# A nanobody against ribosomal protein bL21, swap by swap

The target is bL21, a protein of the large subunit of the bacterial ribosome. The site is a patch of beta strands and neighbouring loops, where nonpolar side chains lie among charged ones.

Target sequence: MYAIVRSGGRQHKVAVGDVLEIDKVAAEAGSELRLQPLLLVDGESVTSDLDSLSKVSVTAEVIAETKGPKIRILKFKNKTGYRKRQGHRQRHTQVKVTGIES

Starting nanobody sequence: QVQLVESGGGLVQAGGSLRLSCAASGRSISNYDMAWFRQAPGKEREFVAAVLRNFIEAYADSVKGRFTISRDNAKNTVFLQMNSLKPEDTAVYYCAAARYPYRYDLEESYDYWGQGTQVTVSS

Computed backbone of the complex, before any changes:
Amino acid sequence: MYAIVRSGGRQHKVAVGDVLEIDKVAAEAGSELRLQPLLLVDGESVTSDLDSLSKVSVTAEVIAETKGPKIRILKFKNKTGYRKRQGHRQRHTQVKVTGIES
Amino acid sequence: QVQLVESGGGLVQAGGSLRLSCAASGRSISNYDMAWFRQAPGKEREFVAAVLRNFIEAYADSVKGRFTISRDNAKNTVFLQMNSLKPEDTAVYYCAAARYPYRYDLEESYDYWGQGTQVTVSS
């Protein structure tokens, strides 16, 4: 059994016990979060309609905050004094899927 | 500056359902973490549920499985569906918004608050 869940603009295929990274959330390690299900697959059974999905619960526990790869943000303002590229690392929250229940 | 207005409160029998709405104006809520808090008479305001800007949801233990928070960024509105209501759910319910909360479950993290809507659950 697995679900497809939404995290911001991304989708993740998850099963119980999977670890994934999502965009940072303001939560402590050990906090329980609910991930929004888009699809549930249980053997041959596929659930995709909104009413049935509203009864599906995908729960995850916060493990840690992590930093993603350094992203170069290109800004093009040579005449106005903006001459530096800024380093940026997207912060992420690492979570473990603890349950998928319907 | 964000202004929040709650609606949908009222009197309901135990076991019943209510749906609260929080209409936001001034700015789009798409970049805000949104939450519901509640305060019963003589008690401190307590966290109920949050829906973060990335659509992650979190719930207080006392409401898990009974309440569902959601957001519609296009309508600039947050909802709280409350099912299987109990007398202990009786409180004023407040909508709150934060751009950079330290913790989603701490009222001190929230910058903007509605006036509240009364929910009363009778036995």
């Amino acid at each position: 059994m697995y679900a497809i869940v939404r995290s911001g603009g991304r989708q993740h295929k998850v099963a119980v016990g999977d670890v994934l990274e999502i965009d940072k959330v303001a939560a402590e390690a050990g906090s329980e979060l609910r991930l929004q299900p888009l699809l549930l697959v249980d053997g041959e059974s596929v659930t995709s309609d909104l009413d049935s999905l509203s009864k599906v619960s995908v729960t995850a526990e916060v493990i840690a905050e992590t930093k993603g790869p350094k992203i170069r943000i290109l800004k093009f303002k040579n005449k106005t004094g903006y001459r530096k590229r800024q380093g940026h690392r997207q912060r992420h929250t690492q979570v473990k899927v603890t349950g998928i229940e319907s | 500056q964000v202004q929040l207005v709650e609606s949908g409160g009222g009197l309901v029998q135990a076991g019943g359902s209510l749906r609260l709405s929080c209409a936001a104006s001034g700015r789009s809520i798409s970049n805000y973490d949104m939450a519901w808090f509640r305060q019963a008479p003589g008690k401190e305001r307590e966290f109920v549920a949050a829906v973060l800007r990335n659509f992650i949801e979190a719930y207080a233990d006392s409401v898990k499985g009974r309440f569902t928070i959601s957001r519609d960024n296009a309508k600039n509105t947050v909802f709280l569906q409350m099912n299987s209501l109990k007398p202990e759910d009786t409180a004023v319910y407040y909508c709150a918004a934060a751009r950079y909360p330290y913790r989603y479950d701490l009222e001190e993290s929230y910058d903007y608050w509605g006036q509240g809507t009364q929910v009363t659950v009778s036995s």

All structures and binding outcomes here are computed predictions, and none has been measured in an experiment. Residues are numbered sequentially along each chain, without an antibody numbering scheme.

In the starting model, the nanobody's CDR2 loop contacts the target's Arg6, Gly8, Ile22, Val25, Leu33 and Arg34. CDR3 meets the target loop from Ala26 to Glu28, along with Leu33, and the nanobody's framework Lys64 forms a salt bridge with target Glu32. Each step makes one swap in the current lead, the best design so far, and is compared with it.

## CDR1 and the strand side of CDR2

Step 1, S28T in CDR1, leaves predicted affinity essentially unchanged. Neither serine nor threonine keeps a steady contact with the target, so the extra methyl group probably has nothing to act on. The starting design remains the current lead.

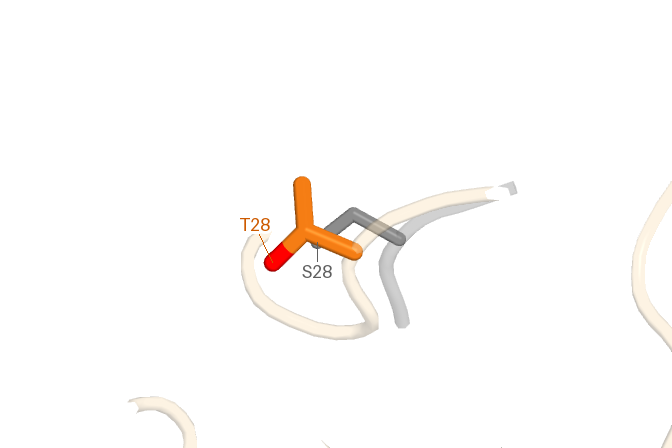
S28T has no target residue close enough to draw; close-ups show the old side chain in gray, the new one in orange and target residues in blue. The close-ups each come from a single predicted structure, whose polar contacts are dashed; some don't hold up in repeat predictions, and the text doesn't count them.

Step 2 makes E57L in CDR2, which is predicted to impair binding. The nanobody's Glu57 holds target Arg34 through a backbone-to-backbone hydrogen bond, side-chain packing and a salt bridge. Leucine cannot pair with a charge, a plausible reason why the variant has no reliable placement on the target.

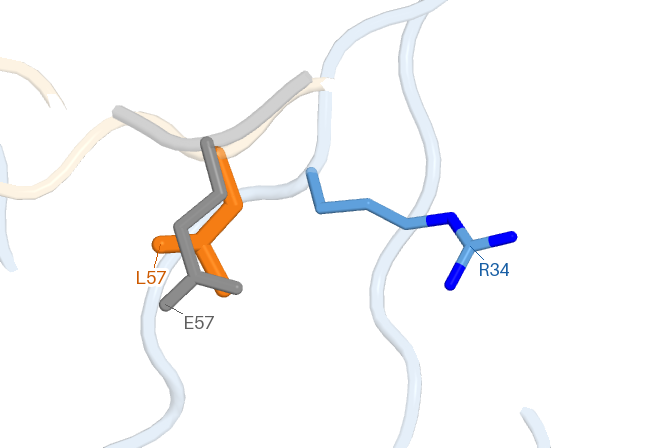
E57L beside target Arg34.

With I56L, step 3, the modelled interface deteriorates. Ile56 of CDR2 rests against a nonpolar cluster formed by the target's Ile22, Val25 and Leu33, whereas the leucine variant cannot be positioned with confidence. The two side chains are equal in size, but leucine branches farther from the backbone, so shape seems to matter here.

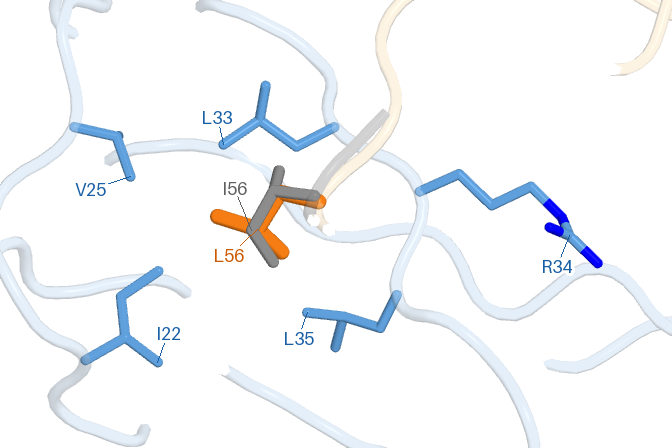
I56L among target Ile22, Val25, Leu33, Arg34 and Leu35.

Step 4 tries I56T at the same position, and predicted affinity decreases, again without a dependable binding pose. Threonine keeps isoleucine's branch at the beta carbon but brings a hydroxyl to the nonpolar cluster. Burying that polar group without a partner is likely to be costly.

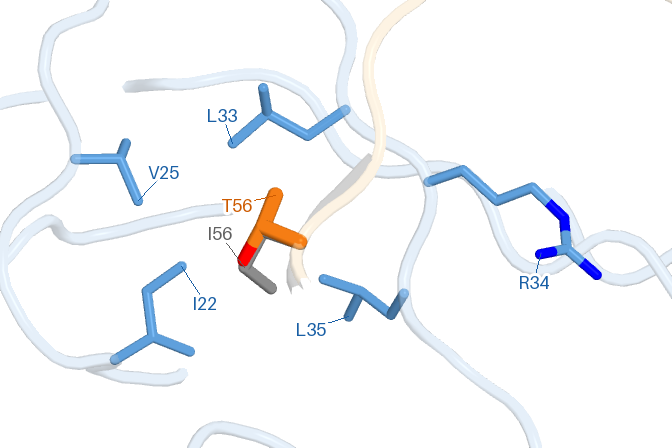
I56T laid onto the earlier design's pose, with target Ile22, Val25, Leu33, Arg34 and Leu35.

Y59R, step 5, is expected to reduce affinity. The ring of CDR2's Tyr59 lies against target Arg34, while arginine in its place makes no lasting contact, perhaps because the two positive charges repel. The nanobody's Tyr104 gains a contact with target Val25, but the swap is still not kept.

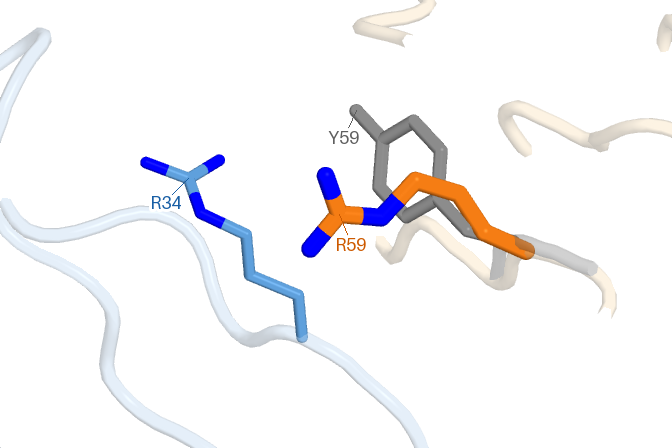
Y59R next to target Arg34.

## CDR2 and its CDR3 neighbour

In step 6, N54K in CDR2, predicted affinity decreases sharply. The nanobody's Asn54 forms a backbone-to-backbone hydrogen bond with target Gly8, and the lysine variant finds no convincing pose. Lysine has the same backbone groups, so the trouble probably lies in fitting a long, charged side chain where the two chains come so close.

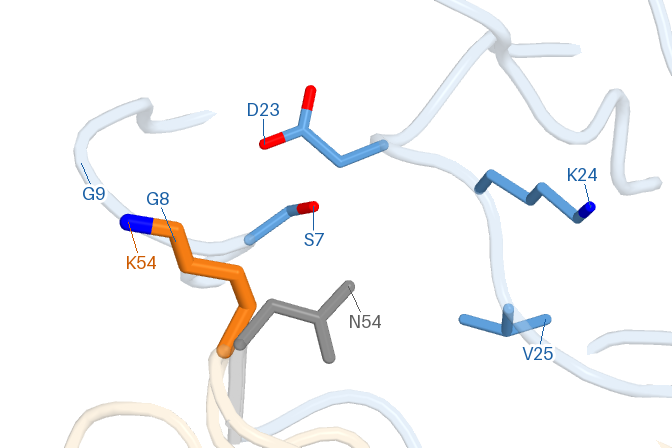
N54K laid onto the earlier design's pose, near target Ser7, Gly8, Asp23, Lys24 and Val25.

Step 7 moves to CDR3 with Y104W, and the modelled interface deteriorates badly. Tyr104 hydrogen-bonds through its backbone to that of target Ala26 and leans on the target's Ala27 and Leu33. With tryptophan the placement becomes uncertain, suggesting that the double ring is too bulky for this arrangement.

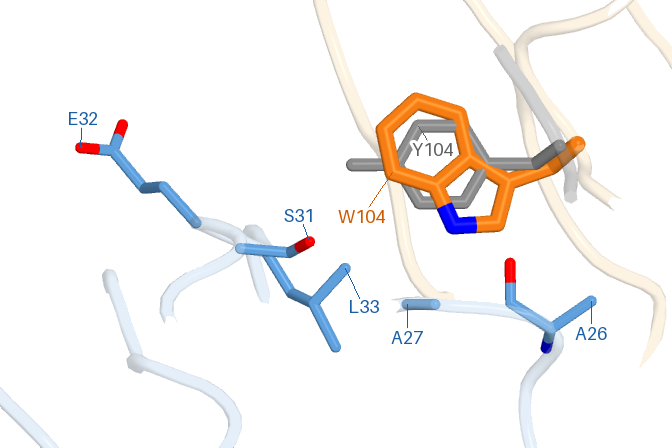
Y104W with target Ala26, Ala27, Ser31, Glu32 and Leu33.

F55L in CDR2, step 8, is predicted to impair binding. Phe55 lies against target Arg6, where an aromatic face can favorably meet a positive charge. Leucine touches target Gln36 instead, and its neighbours suffer too: Asn54 loses its backbone bond to target Gly8, and Ile56 leaves target Ile22. The ring may help seat this whole stretch of the nanobody.

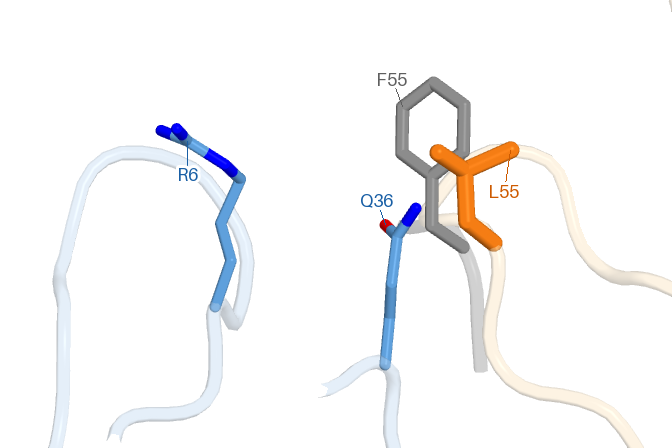
F55L with target Arg6 and Gln36.

Step 9, E57D, is expected to reduce affinity greatly. Aspartate keeps the negative charge, yet the hydrogen bond, packing and salt bridge that Glu57 makes with target Arg34 give way to an unreliable pose. Charge alone appears insufficient, and glutamate's extra methylene may supply the necessary reach.

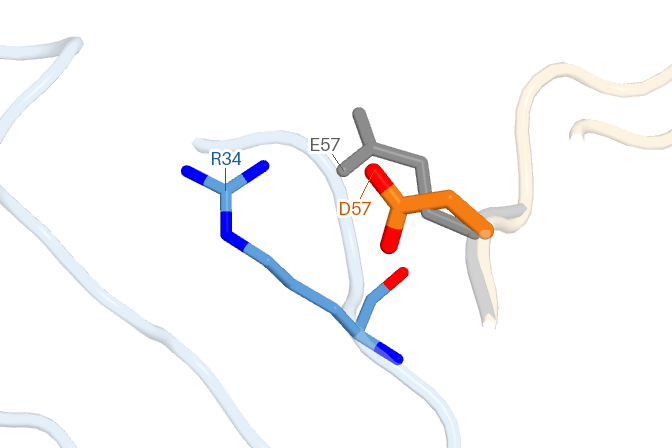
E57D laid onto the earlier design's pose, beside target Arg34.

With I56V, step 10, the modelled interface improves. Where isoleucine touches the target's Ile22, Val25 and Leu33, valine touches Leu33 and Leu35, and the nanobody's Tyr104 comes off Leu33. Valine is beta-branched, unlike leucine, and wholly nonpolar, unlike threonine, and its smaller size may let CDR2 settle more comfortably. This design becomes the current lead.

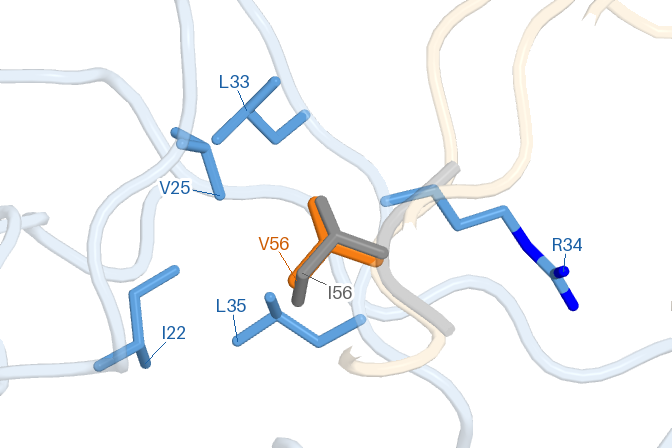
I56V among target Ile22, Val25, Leu33, Arg34 and Leu35.

Step 11 makes Y104M, and predicted affinity decreases steeply. In the current lead, Tyr104 retains its backbone bond to target Ala26 and its contact with Ala27, but the methionine variant cannot be placed with any assurance. A flexible nonpolar chain seems a poor substitute for the flat ring in this arrangement.

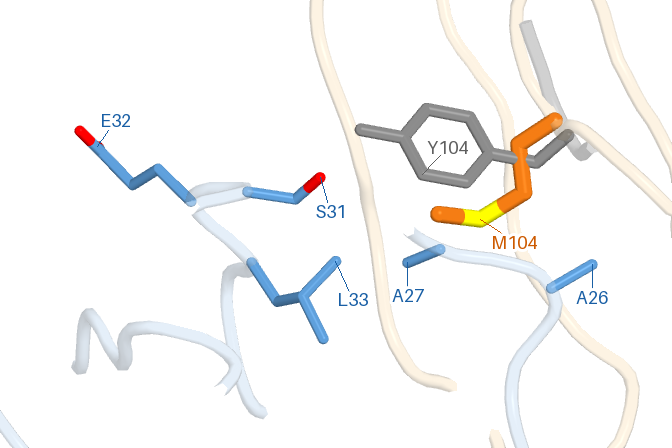
Y104M laid onto the earlier design's pose, with target Ala26, Ala27, Ser31, Glu32 and Leu33.

F55P, step 12, is predicted to impair binding severely, and no trustworthy pose emerges. Like leucine, proline removes the aromatic ring that covers target Arg6. It also restricts the backbone right beside the nanobody's Asn54, which may explain the heavy penalty.

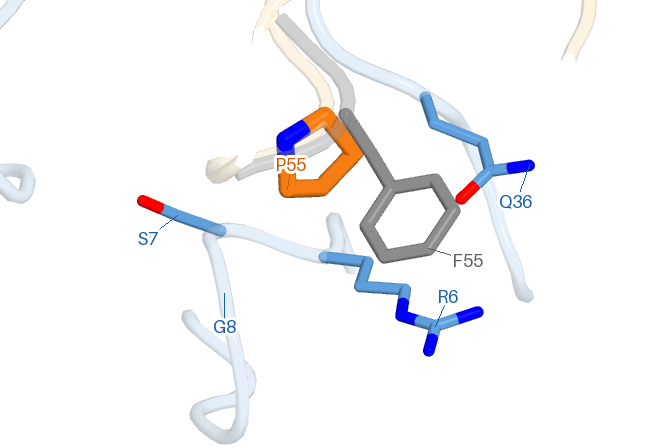
F55P laid onto the earlier design's pose, near target Arg6, Ser7, Gly8 and Gln36.

Step 13, L52G in CDR2, is expected to enhance affinity. Leu52 touches target Val25, while glycine makes no persistent contact, so the contacts do not explain the gain. Removing the side chain may relieve crowding or free the loop's backbone. The current lead now carries I56V + L52G.

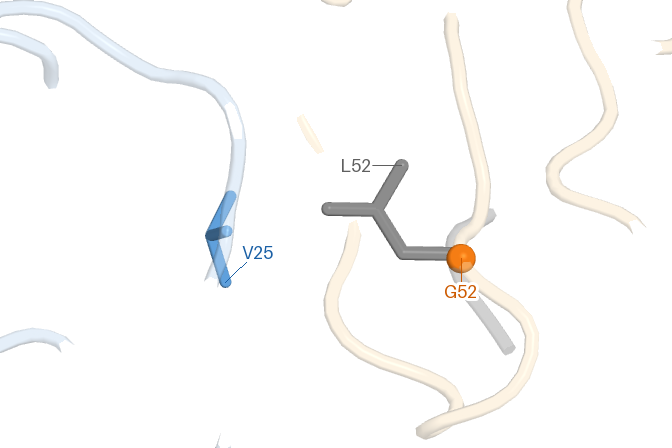
L52G next to target Val25.

Step 14 repeats E57L on this background, and the modelled interface deteriorates markedly. This time there is a pose to inspect: leucine preserves both the backbone bond and the packing with target Arg34, losing only the salt bridge. Together with the aspartate result, this suggests that the position needs both glutamate's charge and its length in this pose.

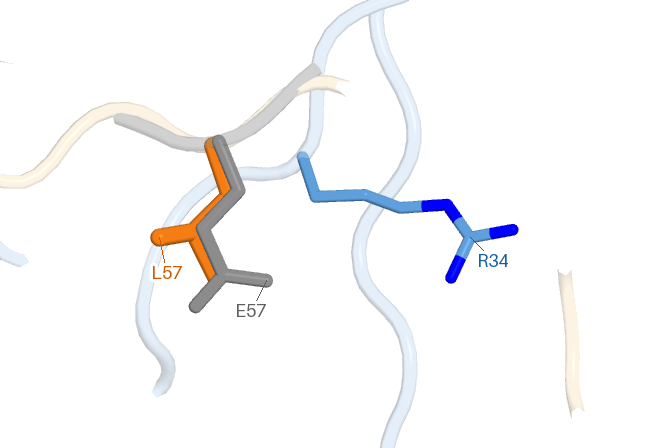
E57L beside target Arg34.

## CDR3 and the CDR2 turn

With P101T in CDR3, step 15, predicted affinity decreases substantially. Proline and threonine each only graze target Ala26, so the contacts offer no explanation. Proline's rigidity may be holding CDR3 in a useful shape.

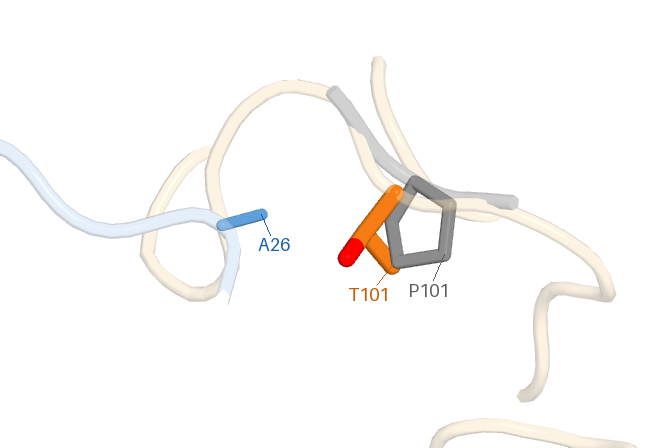
P101T near target Ala26.

R103K, step 16, has no appreciable effect on predicted binding. Like the arginine it replaces in CDR3, lysine lies along target Glu28 and forms a salt bridge with it. Either long, positive side chain seems to serve, and the current lead keeps Arg103.

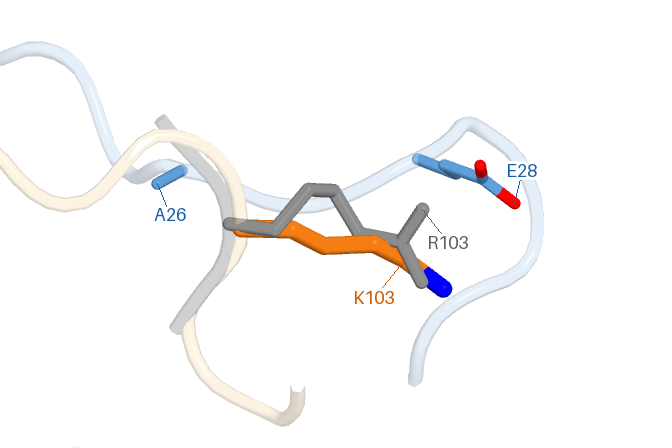
R103K with target Ala26 and Glu28.

Step 17 makes Y104F, and the modelled interface holds about steady. Phenylalanine reproduces tyrosine's backbone bond to target Ala26 and its packing against Ala26 and Ala27. The hydroxyl therefore appears to contribute little, and the current lead is unchanged.

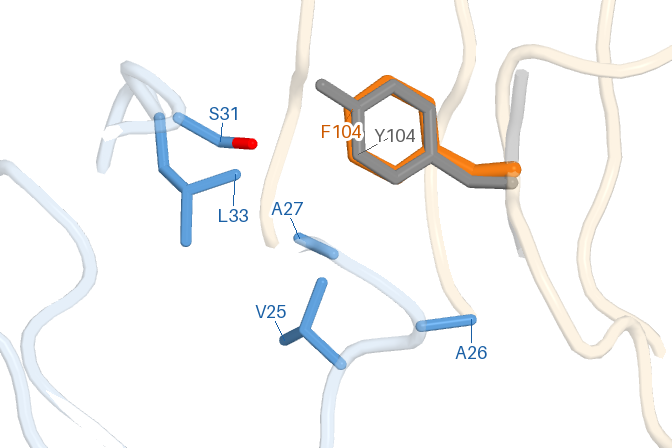
Y104F with target Val25, Ala26, Ala27, Ser31 and Leu33.

N54H in CDR2, step 18, is predicted to impair binding. In the current lead, Asn54 bonds to the backbones of both Gly8 and Asp23 on the target. Histidine keeps the Gly8 bond, presses against both residues and hydrogen-bonds to Asp23, though no longer to its backbone. More contact does not help here, and as with lysine, a larger side chain seems to fit less well than the compact amide.

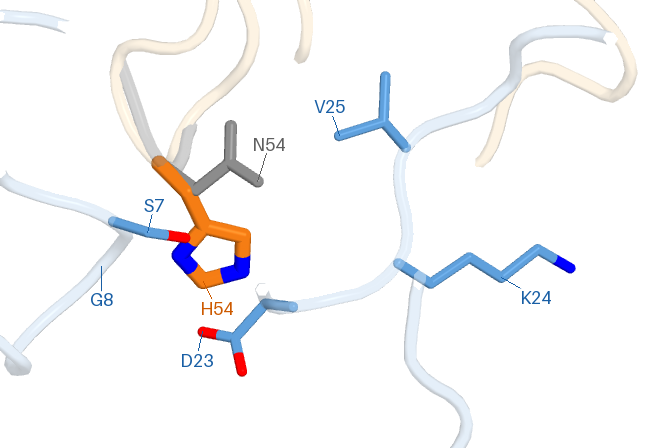
N54H near target Ser7, Gly8, Asp23, Lys24 and Val25.

With Y104E in CDR3, step 19, predicted affinity increases. Glutamate gives up tyrosine's hold on target Ala26 and Ala27 and makes no stable contact of its own, and the nanobody shifts on the target. Its CDR1 residue Asp33 now touches target Val25 and hydrogen-bonds to the backbone of Ala26, while framework Phe47 meets target Ala27. In exchange, Val56 leaves target Leu33, and the salt bridges from Glu57 to target Arg34 and from Lys64 to target Glu32 are lost.

The gain seems to come from this new seating, although the contacts do not reveal why glutamate brings it about when methionine and tryptophan do not. The swap is carried forward.

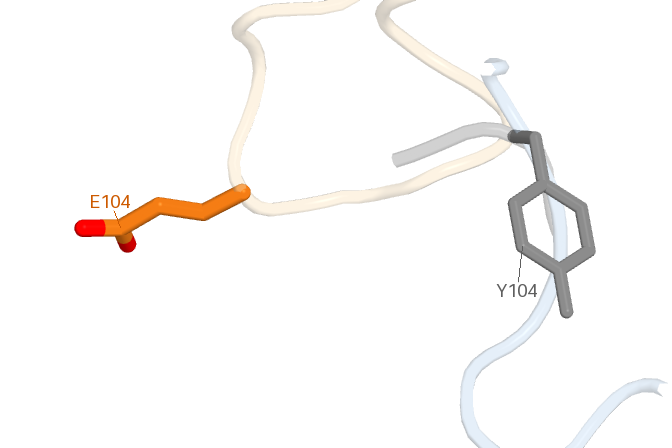
Y104E with the old binder laid onto the new pose, where no target residue is close enough to draw.

## What the target wants from a binder

The best design overall carries L52G + I56V + Y104E. Its predicted binding is far better than that of the starting nanobody, and its modelled interface is of moderate confidence.

Final nanobody sequence: QVQLVESGGGLVQAGGSLRLSCAASGRSISNYDMAWFRQAPGKEREFVAAVGRNFVEAYADSVKGRFTISRDNAKNTVFLQMNSLKPEDTAVYYCAAARYPYREDLEESYDYWGQGTQVTVSS

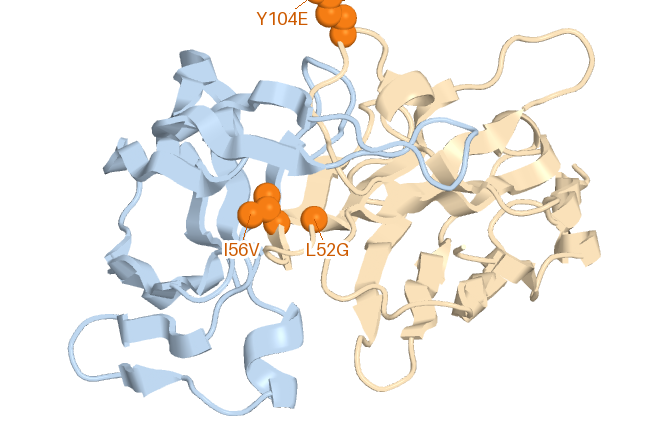
The whole final complex, with the target in pale blue, the binder in pale orange and the side chains that differ from the start as orange spheres.

The predictions favor an interface built on CDR2. They call for a compact asparagine at nanobody position 54 against the backbones of target Gly8 and Asp23, and an aromatic ring at 55 over target Arg6. Position 56 suits a small, beta-branched, nonpolar side chain, with valine finally resting on the target's Ile22, Val25 and Leu35. Glutamate at 57 and tyrosine at 59 are preferred beside target Arg34, although the Glu57 salt bridge is absent from the shifted pose, where the backbone bond remains. At 52, glycine is favored over leucine.

The target loop from Val25 to Glu28 forms the other main surface, covered in the final model by the nanobody's Asp33, Phe47, Pro101, Leu106 and Tyr110. Of these, only position 101 is varied, and it prefers proline to threonine. The nanobody's Tyr100 also reaches target Ile73, and Tyr102 reaches the target's His88, Gln90 and Arg91. Position 104 accepts tyrosine or phenylalanine in the original pose, but the predictions prefer glutamate and the shifted pose. That shift puts the nanobody's Arg103 near the like charge of target Lys75, so its earlier pairing with Glu28 no longer applies.

The predictions argue against larger side chains at 54, loss of the ring at 55, leucine or a polar group at 56, a shorter or uncharged residue at 57, arginine at 59, and tryptophan or methionine at 104.